Q: The target is an actinomycete plastocyanin: MSTQHTVLIRNFAFVPNDLVINAGDSVAWTNQDSITHTATSDASPPVWDTGDILPGRTSSPITFQTLGTFPYHCRIHPDMRAGLMVIVSGG

The starting binder is a nanobody: EVQLVESGGGLVQPGGSLRLSCTTSTSFSNLIVAGWYRQAPGKQRELVASIFRSGRTYYADSMKGRFTISRDNARNTVFLEMNNLTTEDTAVYYCNADFPRSRYSSSQYWGQGTQVTVSS

Predicted starting complex, target first:
């Protein structure tokens, strides 16, 4: 059974910035700031990107199948950083 | 560029303890997440424990209560304290860490691995 997680964006920060999810889960970002943000993979080139998330909006969810760590940032405000960890589903 | 060096592996009897260390060549002030993985012969590599920049820790279910991940930011070192070891814990243990590479990117770095052998 898969779960959709929500990360809030407020005060130029991702909340939580240390999310752990199971493989097959998805994440959506809800922008509570009055300025546009993104969640953009730190890979070069990025392997995923929400695109622009306008004030008050929630991104389309992104599903994560690959195990590991996925650091990311806001493309517009790159000092806004977070990490996402994808683990094997529990029993 | 960023180098991770593991140490502390070795041979131990069942019920014993080991402490693994992983020292990085760059400052932990930039750390995003670090962790320990292991791979036993004939098995897939599996997560053991992780520690985020925030200090949040995560442990795989089978390791919870026996293993402790910690770090010393001043020495740029991540530790794995392993207690009550069994033969099922025999594996090569790898540390990894994610650090920024540029303003818009980061990279994942892996150590060479250290062998842990639990044998009666």
């Amino acid at each position: 059974m898969s779960t959709q997680h929500t990360v809030l964006i407020r005060n130029f920060a991702f909340v939580p910035n240390d999310l752990v999810i199971n493989a097959g889960d998805s994440v959506a970002w809800t922008n509570q700031d009055s300025i546009t943000h993104t969640a953009t993979s730190d890979a070069s080139p990025p392997v995923w990107d929400t695109g622009d998330i306008l004030p008050g909006r929630t991104s389309s969810p992104i599903t994560f199948q690959t195990l590991g760590t996925f650091p990311y940032h806001c493309r517009i405000h790159p000092d806004m950083r977070a990490g996402l960890m994808v683990i094997v589903s529990g029993g | 560029e960023v180098q991770l060096v593991e140490s502390g592996g070795g041979l131990v009897q069942p019920g014993g303890s080991l402490r693994l260390s992983c020292t990085t060549s760059t400052s932990f002030s930039n750390l995003i997440v670090a962790g320990w993985y292991r791979q036993a012969p004939g098995k897939q590599r599996e997560l053991v424990a992780s520690i985020f920049r925030s200090g949040r820790t995560y442990y795989a279910d089978s390791m919870k209560g026996r293993f402790t991940i910690s770090r010393d930011n001043a020495r740029n070192t991540v530790f794995l304290e392993m207690n009550n070891l069994t033969t099922e814990d025999t594996a090569v243990y790898y540390c990894n860490a994610d650090f920024p590479r540029s303003r818009y990117s980061s990279s994942q770095y892996w150590g060479q691995g250290t062998q842990v052998t639990v044998s009666s």

Where do they meet?

A: Numbering each chain sequentially, the site spans the target's strand residues Asp18, Val20, Thr69, Pro71, His73, Arg81, Gly83, Met85 and Ile87, and loop residues including Asp42 and Pro78. Replacements are always in the binder, and the residues they touch are the target's. Nothing here is measured: structures and binding effects alike are computed.

Q: Ser102 in CDR3 makes a backbone hydrogen bond to Arg81. Does binding survive S102T intact?

A: Yes, and it is predicted to improve. Thr102 keeps the same bond, so contacts don't explain the gain; its branched side chain may steady the loop. This becomes the parent sequence, on which the next round builds.

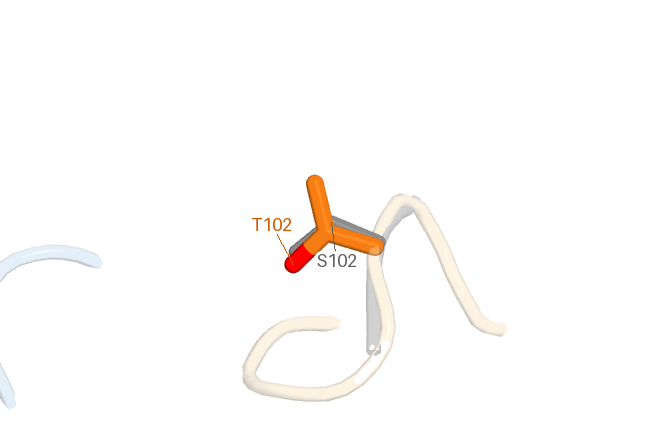
S102T, with no target residue close enough to draw; close-ups show old side chains gray, new ones orange and target residues blue. Only one of the repeated predictions is pictured each time, with dashes for its possible hydrogen bonds; a bond that most other predictions lack is treated as absent in the text.

Q: Tyr58 in CDR2 rests on Val20 and Ile87, and Tyr104 in CDR3 on His73 and Pro78. Say what Y58V with Y104P does to the interaction.

A: It loosens the predicted interaction greatly, leaving no reliable pose. Proline removes a ring and constrains the backbone, a plausible cause, though the replacements aren't separated. Both are dropped.

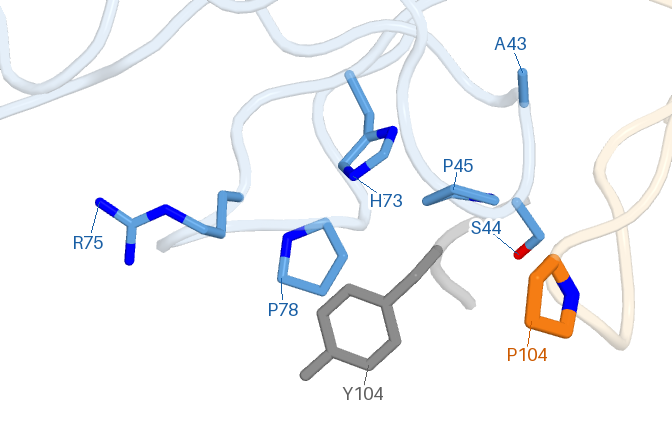
Y104P near target His73, Arg75 and Pro78.

Q: Val33 in CDR1 touches Thr69, and Pro100 in CDR3 touches Arg81. Is binding impaired by V33I with P100I?

A: Not at all; predicted binding is greatly enhanced. Ile33 reaches Gly83 as well as Thr69, Ile100 still lies against Arg81, and the binder's Ser54 settles against Asp18. The longer residue at 33 may fill space over the glycine, but credit belongs to the pair. Both join the parent sequence.

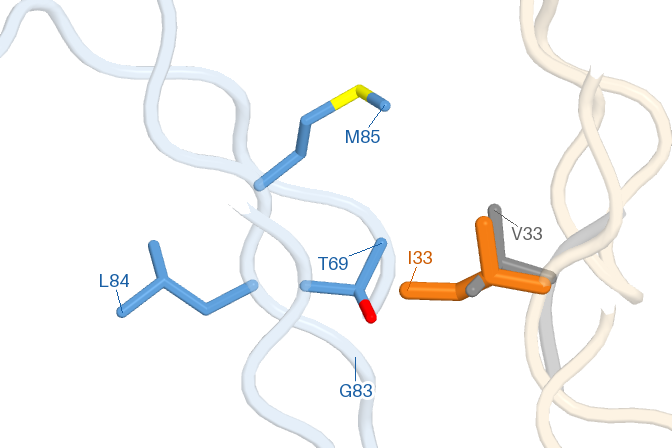
V33I near target Thr69, Gly83 and Met85.

Q: Ile32 in CDR1 sits on Pro71, Ile100 on Arg81, and Ser105 in CDR3 grazes Asp42 and Arg81. Does binding survive I32R, I100F and S105W intact?

A: No, it weakens sharply in the prediction, with no dependable pose. Three bulkier side chains may crowd the interface. None is kept.

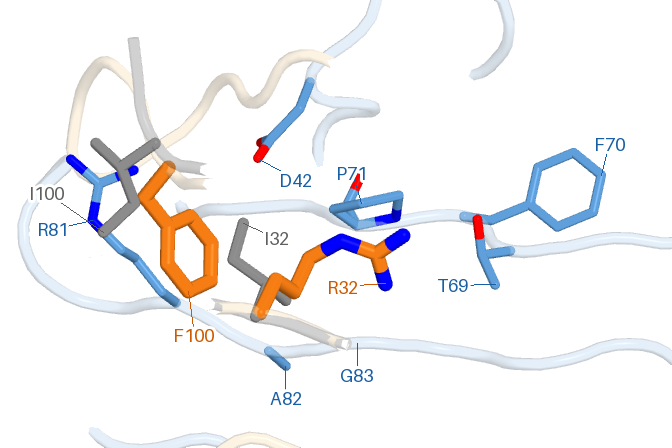
I32R and I100F near target Asp42, Pro71 and Arg81.

Q: Ser54 in CDR2 hydrogen-bonds to Asp18; Ser106 in CDR3 bonds to Asp42, including backbone to backbone. Say what S54N with S106R does.

A: It loosens the modelled interaction severely, and the pose becomes uncertain. Arginine might seem to suit an aspartate, but these close polar contacts may need small residues. The parent sequence stands.

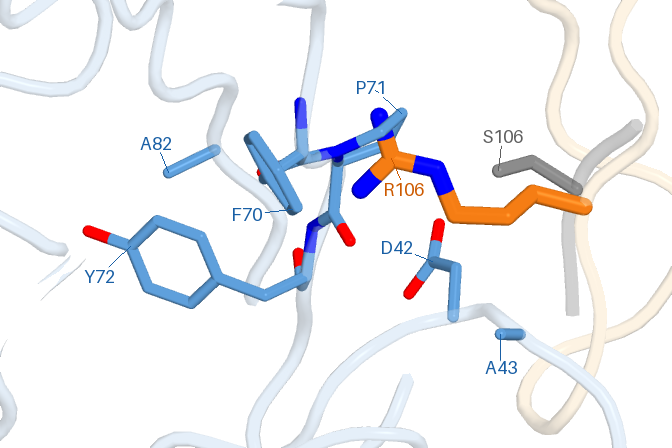
S106R near target Asp42, Ala43 and Pro71.

Q: Arg56 in CDR2 bonds to Asp18's backbone and lies on Asp18 and Val20, while Ile100 meets Arg81. Is binding impaired by R56V with I100M?

A: Yes, heavily impaired, by prediction. Val56 still touches Asp18 but cannot donate a side-chain hydrogen bond. Met100 stays on Arg81, yet the binder's Thr102 loses its bond there and Tyr58 leaves Val20. A new salt bridge from its Arg103 to Asp79 apparently cannot compensate. Both replacements are discarded.

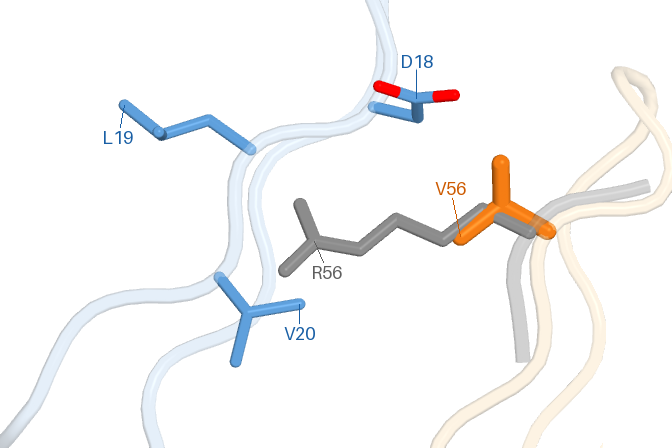
R56V beside target Asp18, Leu19 and Val20.

Q: Ile100 and Thr102 both engage Arg81, by packing and a backbone bond respectively. Does binding survive I100S with T102I intact?

A: No, it is expected to weaken greatly, and no convincing pose emerges. Serine offers less surface to the arginine's hydrocarbon stem, and isoleucine removes a hydroxyl; either could matter. Neither is retained.

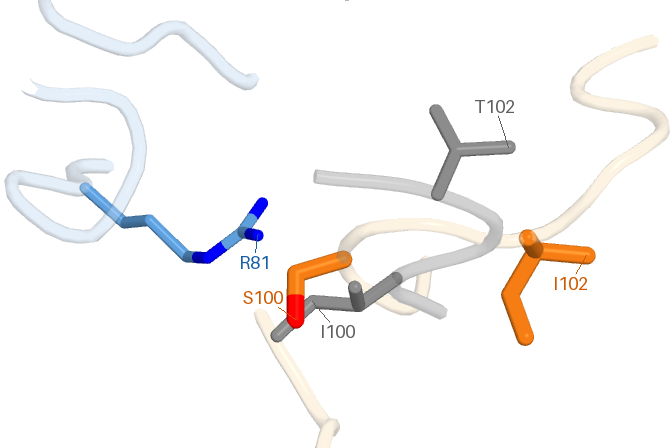
I100S and T102I beside target Arg81.

Q: Arg56 holds Asp18 and Val20, and Gln108 in CDR3 hydrogen-bonds to Thr69. Say what R56H with Q108N does.

A: Nothing notable; the predicted interaction holds. His56 keeps the bond to Asp18's backbone but leaves Val20, Asn108 only brushes Thr69, and the binder's Arg103 pairs with Asp79. The bond from 108 seems dispensable. The parent sequence is unchanged.

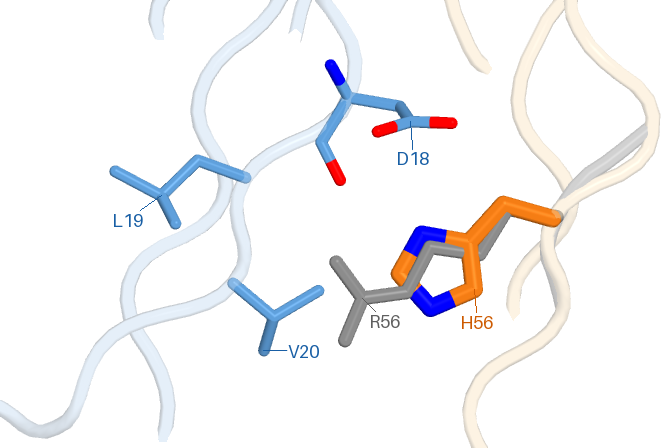
R56H beside target Asp18, Leu19 and Val20.

Q: Tyr58 touches Val20 and Ile87, Phe99 in CDR3 has no lasting contact, and Gln108 bonds to Thr69. Is binding impaired by Y58V, F99I and Q108L?

A: Not at all; it's enhanced in the model. Val58 meets Val20 and Met85, and the binder's Phe52 gains Met85. Ile99 remains out of contact, and Leu108 grazes Thr69. Closer packing around the methionine may help, though no replacement is isolated. All enter the parent sequence, and Y104P now looks likelier to explain the earlier loss.

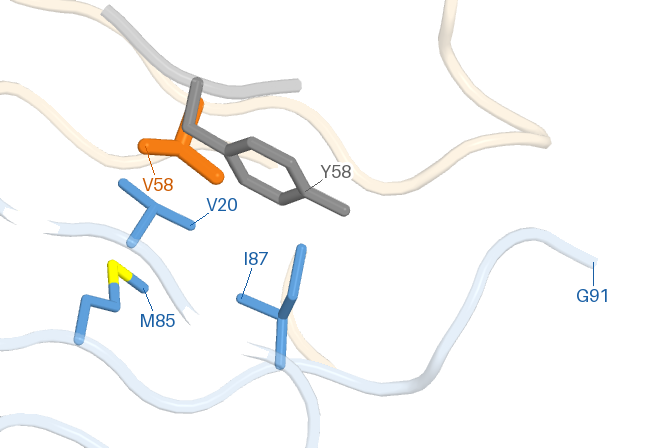
Y58V near target Val20, Met85 and Ile87.

Q: Phe28 in CDR1 and Arg101 in CDR3 make no steady contact, whereas Arg56 holds Asp18 and Val20. Does binding survive F28L, R56K and R101P intact?

A: No, predicted binding falls steeply, without a trustworthy pose. Residues outside the interface may still shape the loops that form it. All are dropped.

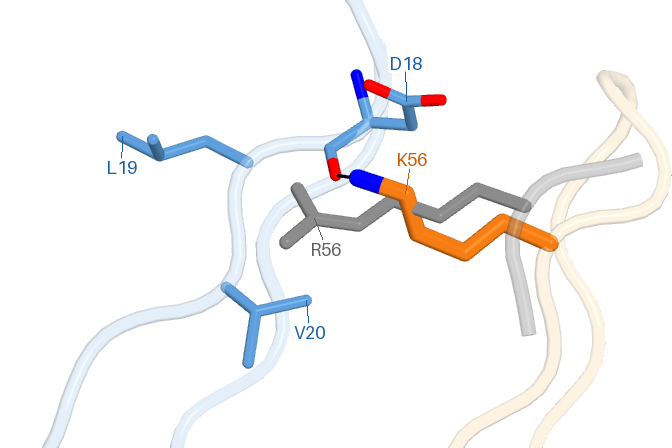
R56K beside target Asp18, Leu19 and Val20.

Q: Phe52 in CDR2 covers Asp18, Val20, Gly83 and Met85. Say what F52M does.

A: It loosens the computed interaction drastically, and no pose is credible. This lone replacement suggests that a flexible hydrophobic chain cannot stand in for a flat ring spanning these strands. Phe52 stays.

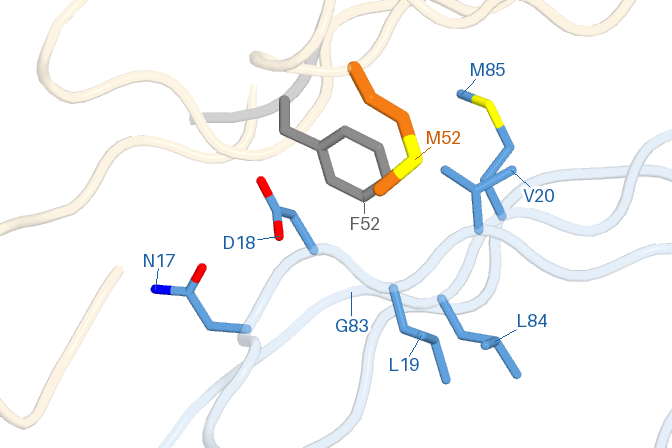
F52M near target Asp18, Val20, Gly83 and Met85.

Q: Arg56 holds Asp18 and Val20. In CDR3, Asp98 bonds to Thr69 and touches Pro71, while Arg103 lies on Pro78 and makes a backbone bond to Arg81. Is binding impaired by R56E, D98S and R103Y?

A: Yes, strongly impaired in the prediction, with the pose unresolved. Glutamate may repel Asp18, but the other replacements also alter contact residues. None carries forward.

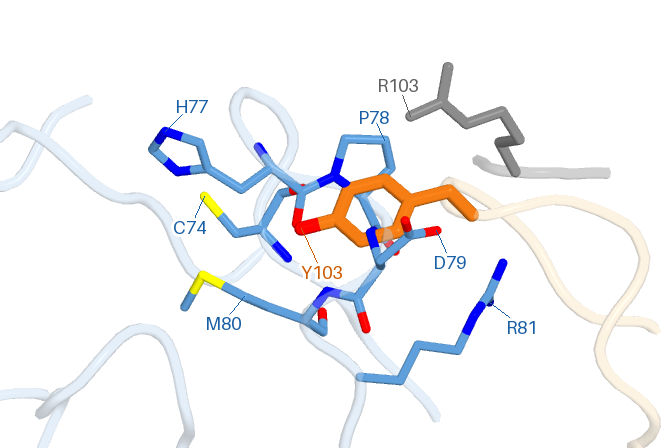
R103Y near target Pro78, Asp79 and Arg81.

Q: Ile32 rests on Pro71. Does binding survive I32V intact?

A: Yes, intact, as modelled. Val32 keeps Pro71, which the binder's Ser106 now touches too, while its framework Asp61 loses contact with Gly91. A smaller branched hydrophobe seems sufficient, but the parent sequence keeps isoleucine.

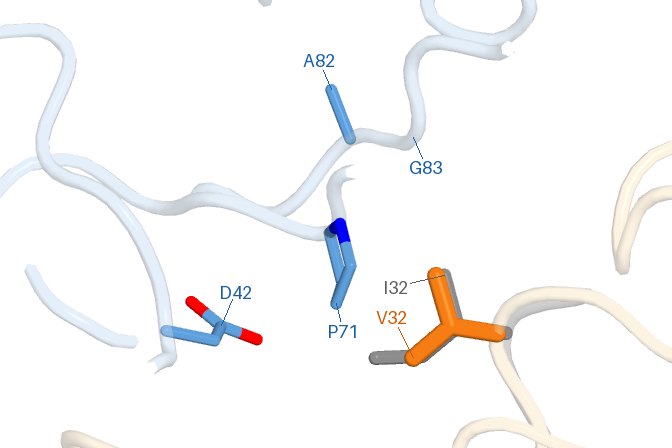
I32V near target Asp42, Pro71 and Gly83.

Q: Arg56 holds Asp18 and Val20, and Ser105 skims Asp42, Ser44 and Arg81. Say what R56K with S105T does.

A: Nothing notable; the interaction is expected to hold. Lys56 leaves Val20 but keeps the bond to Asp18's backbone, and Thr105 stays peripheral. That shifts suspicion for the earlier loss toward F28L or R101P. Neither replacement is adopted.

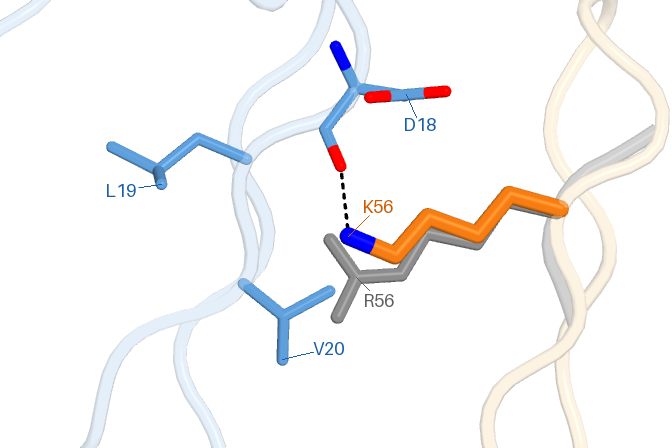
R56K alongside target Asp18, Leu19 and Val20.

Q: Val58 touches Val20 and Met85, Thr102 bonds to Arg81, and Leu108 grazes Thr69. Is binding impaired by V58Y, T102S and L108Q?

A: Yes, predicted binding is impaired. Tyr58 adds Ile87, Ser102 keeps its bond and Gln108 regains Thr69's, but the binder's Phe52 loses Met85. That loss, or giving up the helpful threonine, may outweigh the added contacts. The parent sequence stands.

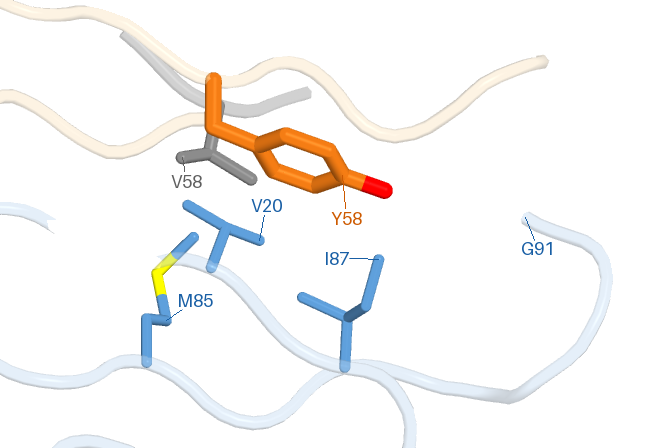
V58Y near target Val20, Met85 and Ile87.

Q: Ser54 bonds to Asp18, and Tyr104 lies on His73 and Pro78. Does binding survive S54K with Y104N intact?

A: No, it weakens greatly in the model. Lys54 makes no steady contact despite its complementary charge, and Asn104 only brushes Pro78 and Arg81. The binder's Ser106 loses its backbone pairing with Asp42, and its Asp61 leaves Gly91. Both ends of the interface seem to slacken, and the pair is dropped.

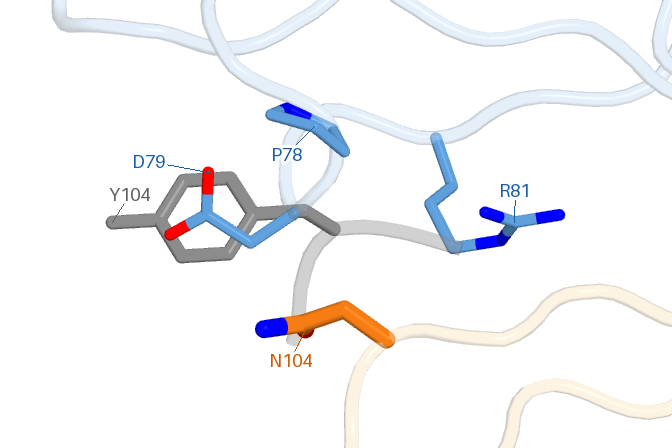
Y104N near target Pro78, Asp79 and Arg81.

Q: Ile100 sits against Arg81, and Tyr104 against His73 and Pro78. Say what I100K with Y104I does.

A: It loosens the predicted interaction. Both keep their partners, though the binder's Asp61 leaves Gly91. Lysine may be repelled by Arg81, or isoleucine may fit less well than a ring. Neither is kept.

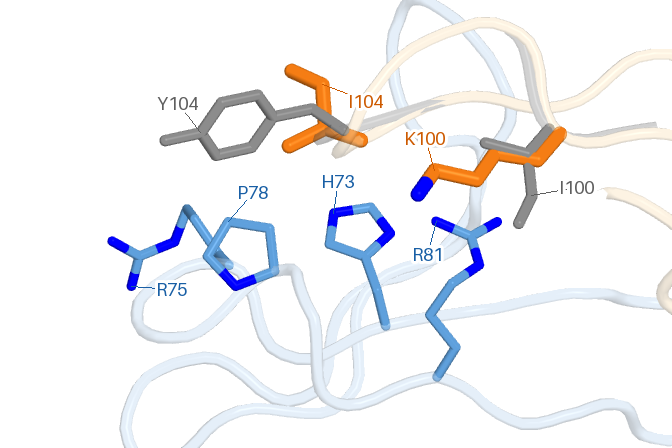
Y104I and I100K near target His73, Pro78 and Arg81.

Q: Ile32 leans on Pro71. Is binding impaired by I32S?

A: Yes, severely impaired, by prediction. Ser32 hardly reaches Pro71. Since valine is tolerated, nonpolar cover for the proline ring is probably what counts. Ile32 remains.

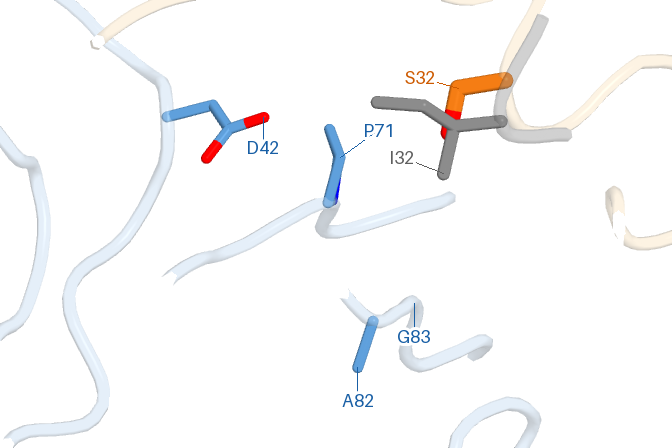
I32S near target Asp42, Pro71 and Gly83.

Q: Ser54 bonds to Asp18, and Ser105 skims Asp42, Ser44 and Arg81. Does binding survive S54E with S105H intact?

A: No, modelled binding drops sharply, leaving no settled pose. Glutamate brings like charge toward Asp18, although size may matter more, since asparagine and lysine here also accompany large losses. His105 could contribute. Both are discarded.

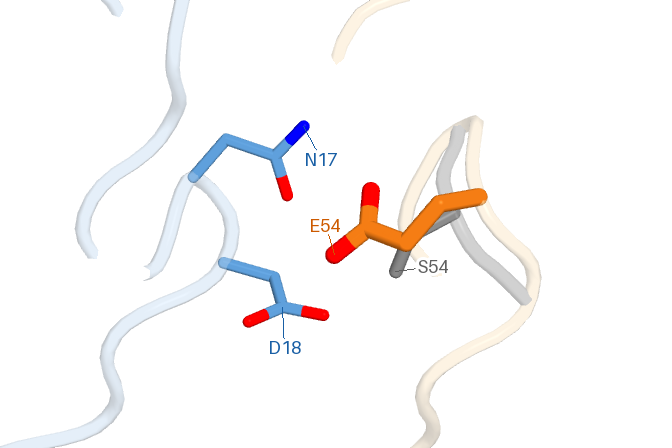
S54E beside target Asn17 and Asp18.

Q: Which design is best overall?

A: The one carrying V33I, Y58V, F99I, P100I, S102T and Q108L, predicted to bind far better than the start, with a confidently modelled interface: EVQLVESGGGLVQPGGSLRLSCTTSTSFSNLIIAGWYRQAPGKQRELVASIFRSGRTVYADSMKGRFTISRDNARNTVFLEMNNLTTEDTAVYYCNADIIRTRYSSSLYWGQGTQVTVSS

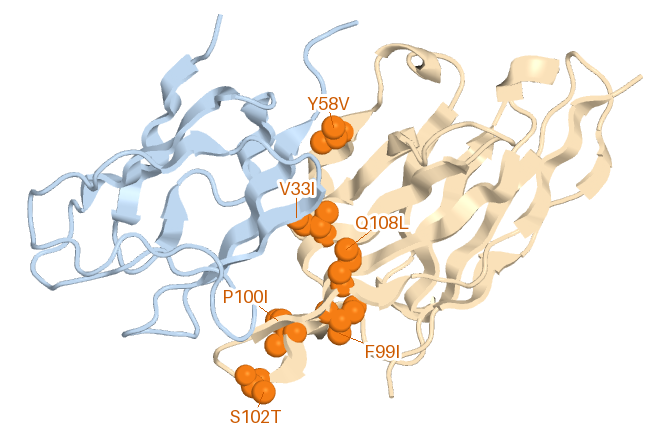
The final complex, target pale blue and binder pale orange, with side chains differing from the start as orange spheres.

Q: What does this target want from a binder?

A: The predictions favor hydrophobic cover for its strands: Phe52 across Val20, Gly83 and Met85, and isoleucine or valine at 32 on Pro71. Single replacements support those choices and threonine at 102, whose backbone bond goes to Arg81.

Grouped replacements suggest, less firmly, isoleucine at 33 and 100, valine at 58, and tyrosine at 104 against His73 and Pro78. They also favor small serines at 54 and 106, facing Asp18 and Asp42, and a hydrogen-bond donor at 56, whether arginine, lysine or histidine, for Asp18's backbone. Asp98 and Arg103 keep their contacts but are never varied alone.

The predictions argue against losing the ring at 52, putting serine at 32 and, more tentatively, introducing proline at 101 or 104, acids near Asp18, or long side chains at the interface serines, even when their charge complements the target.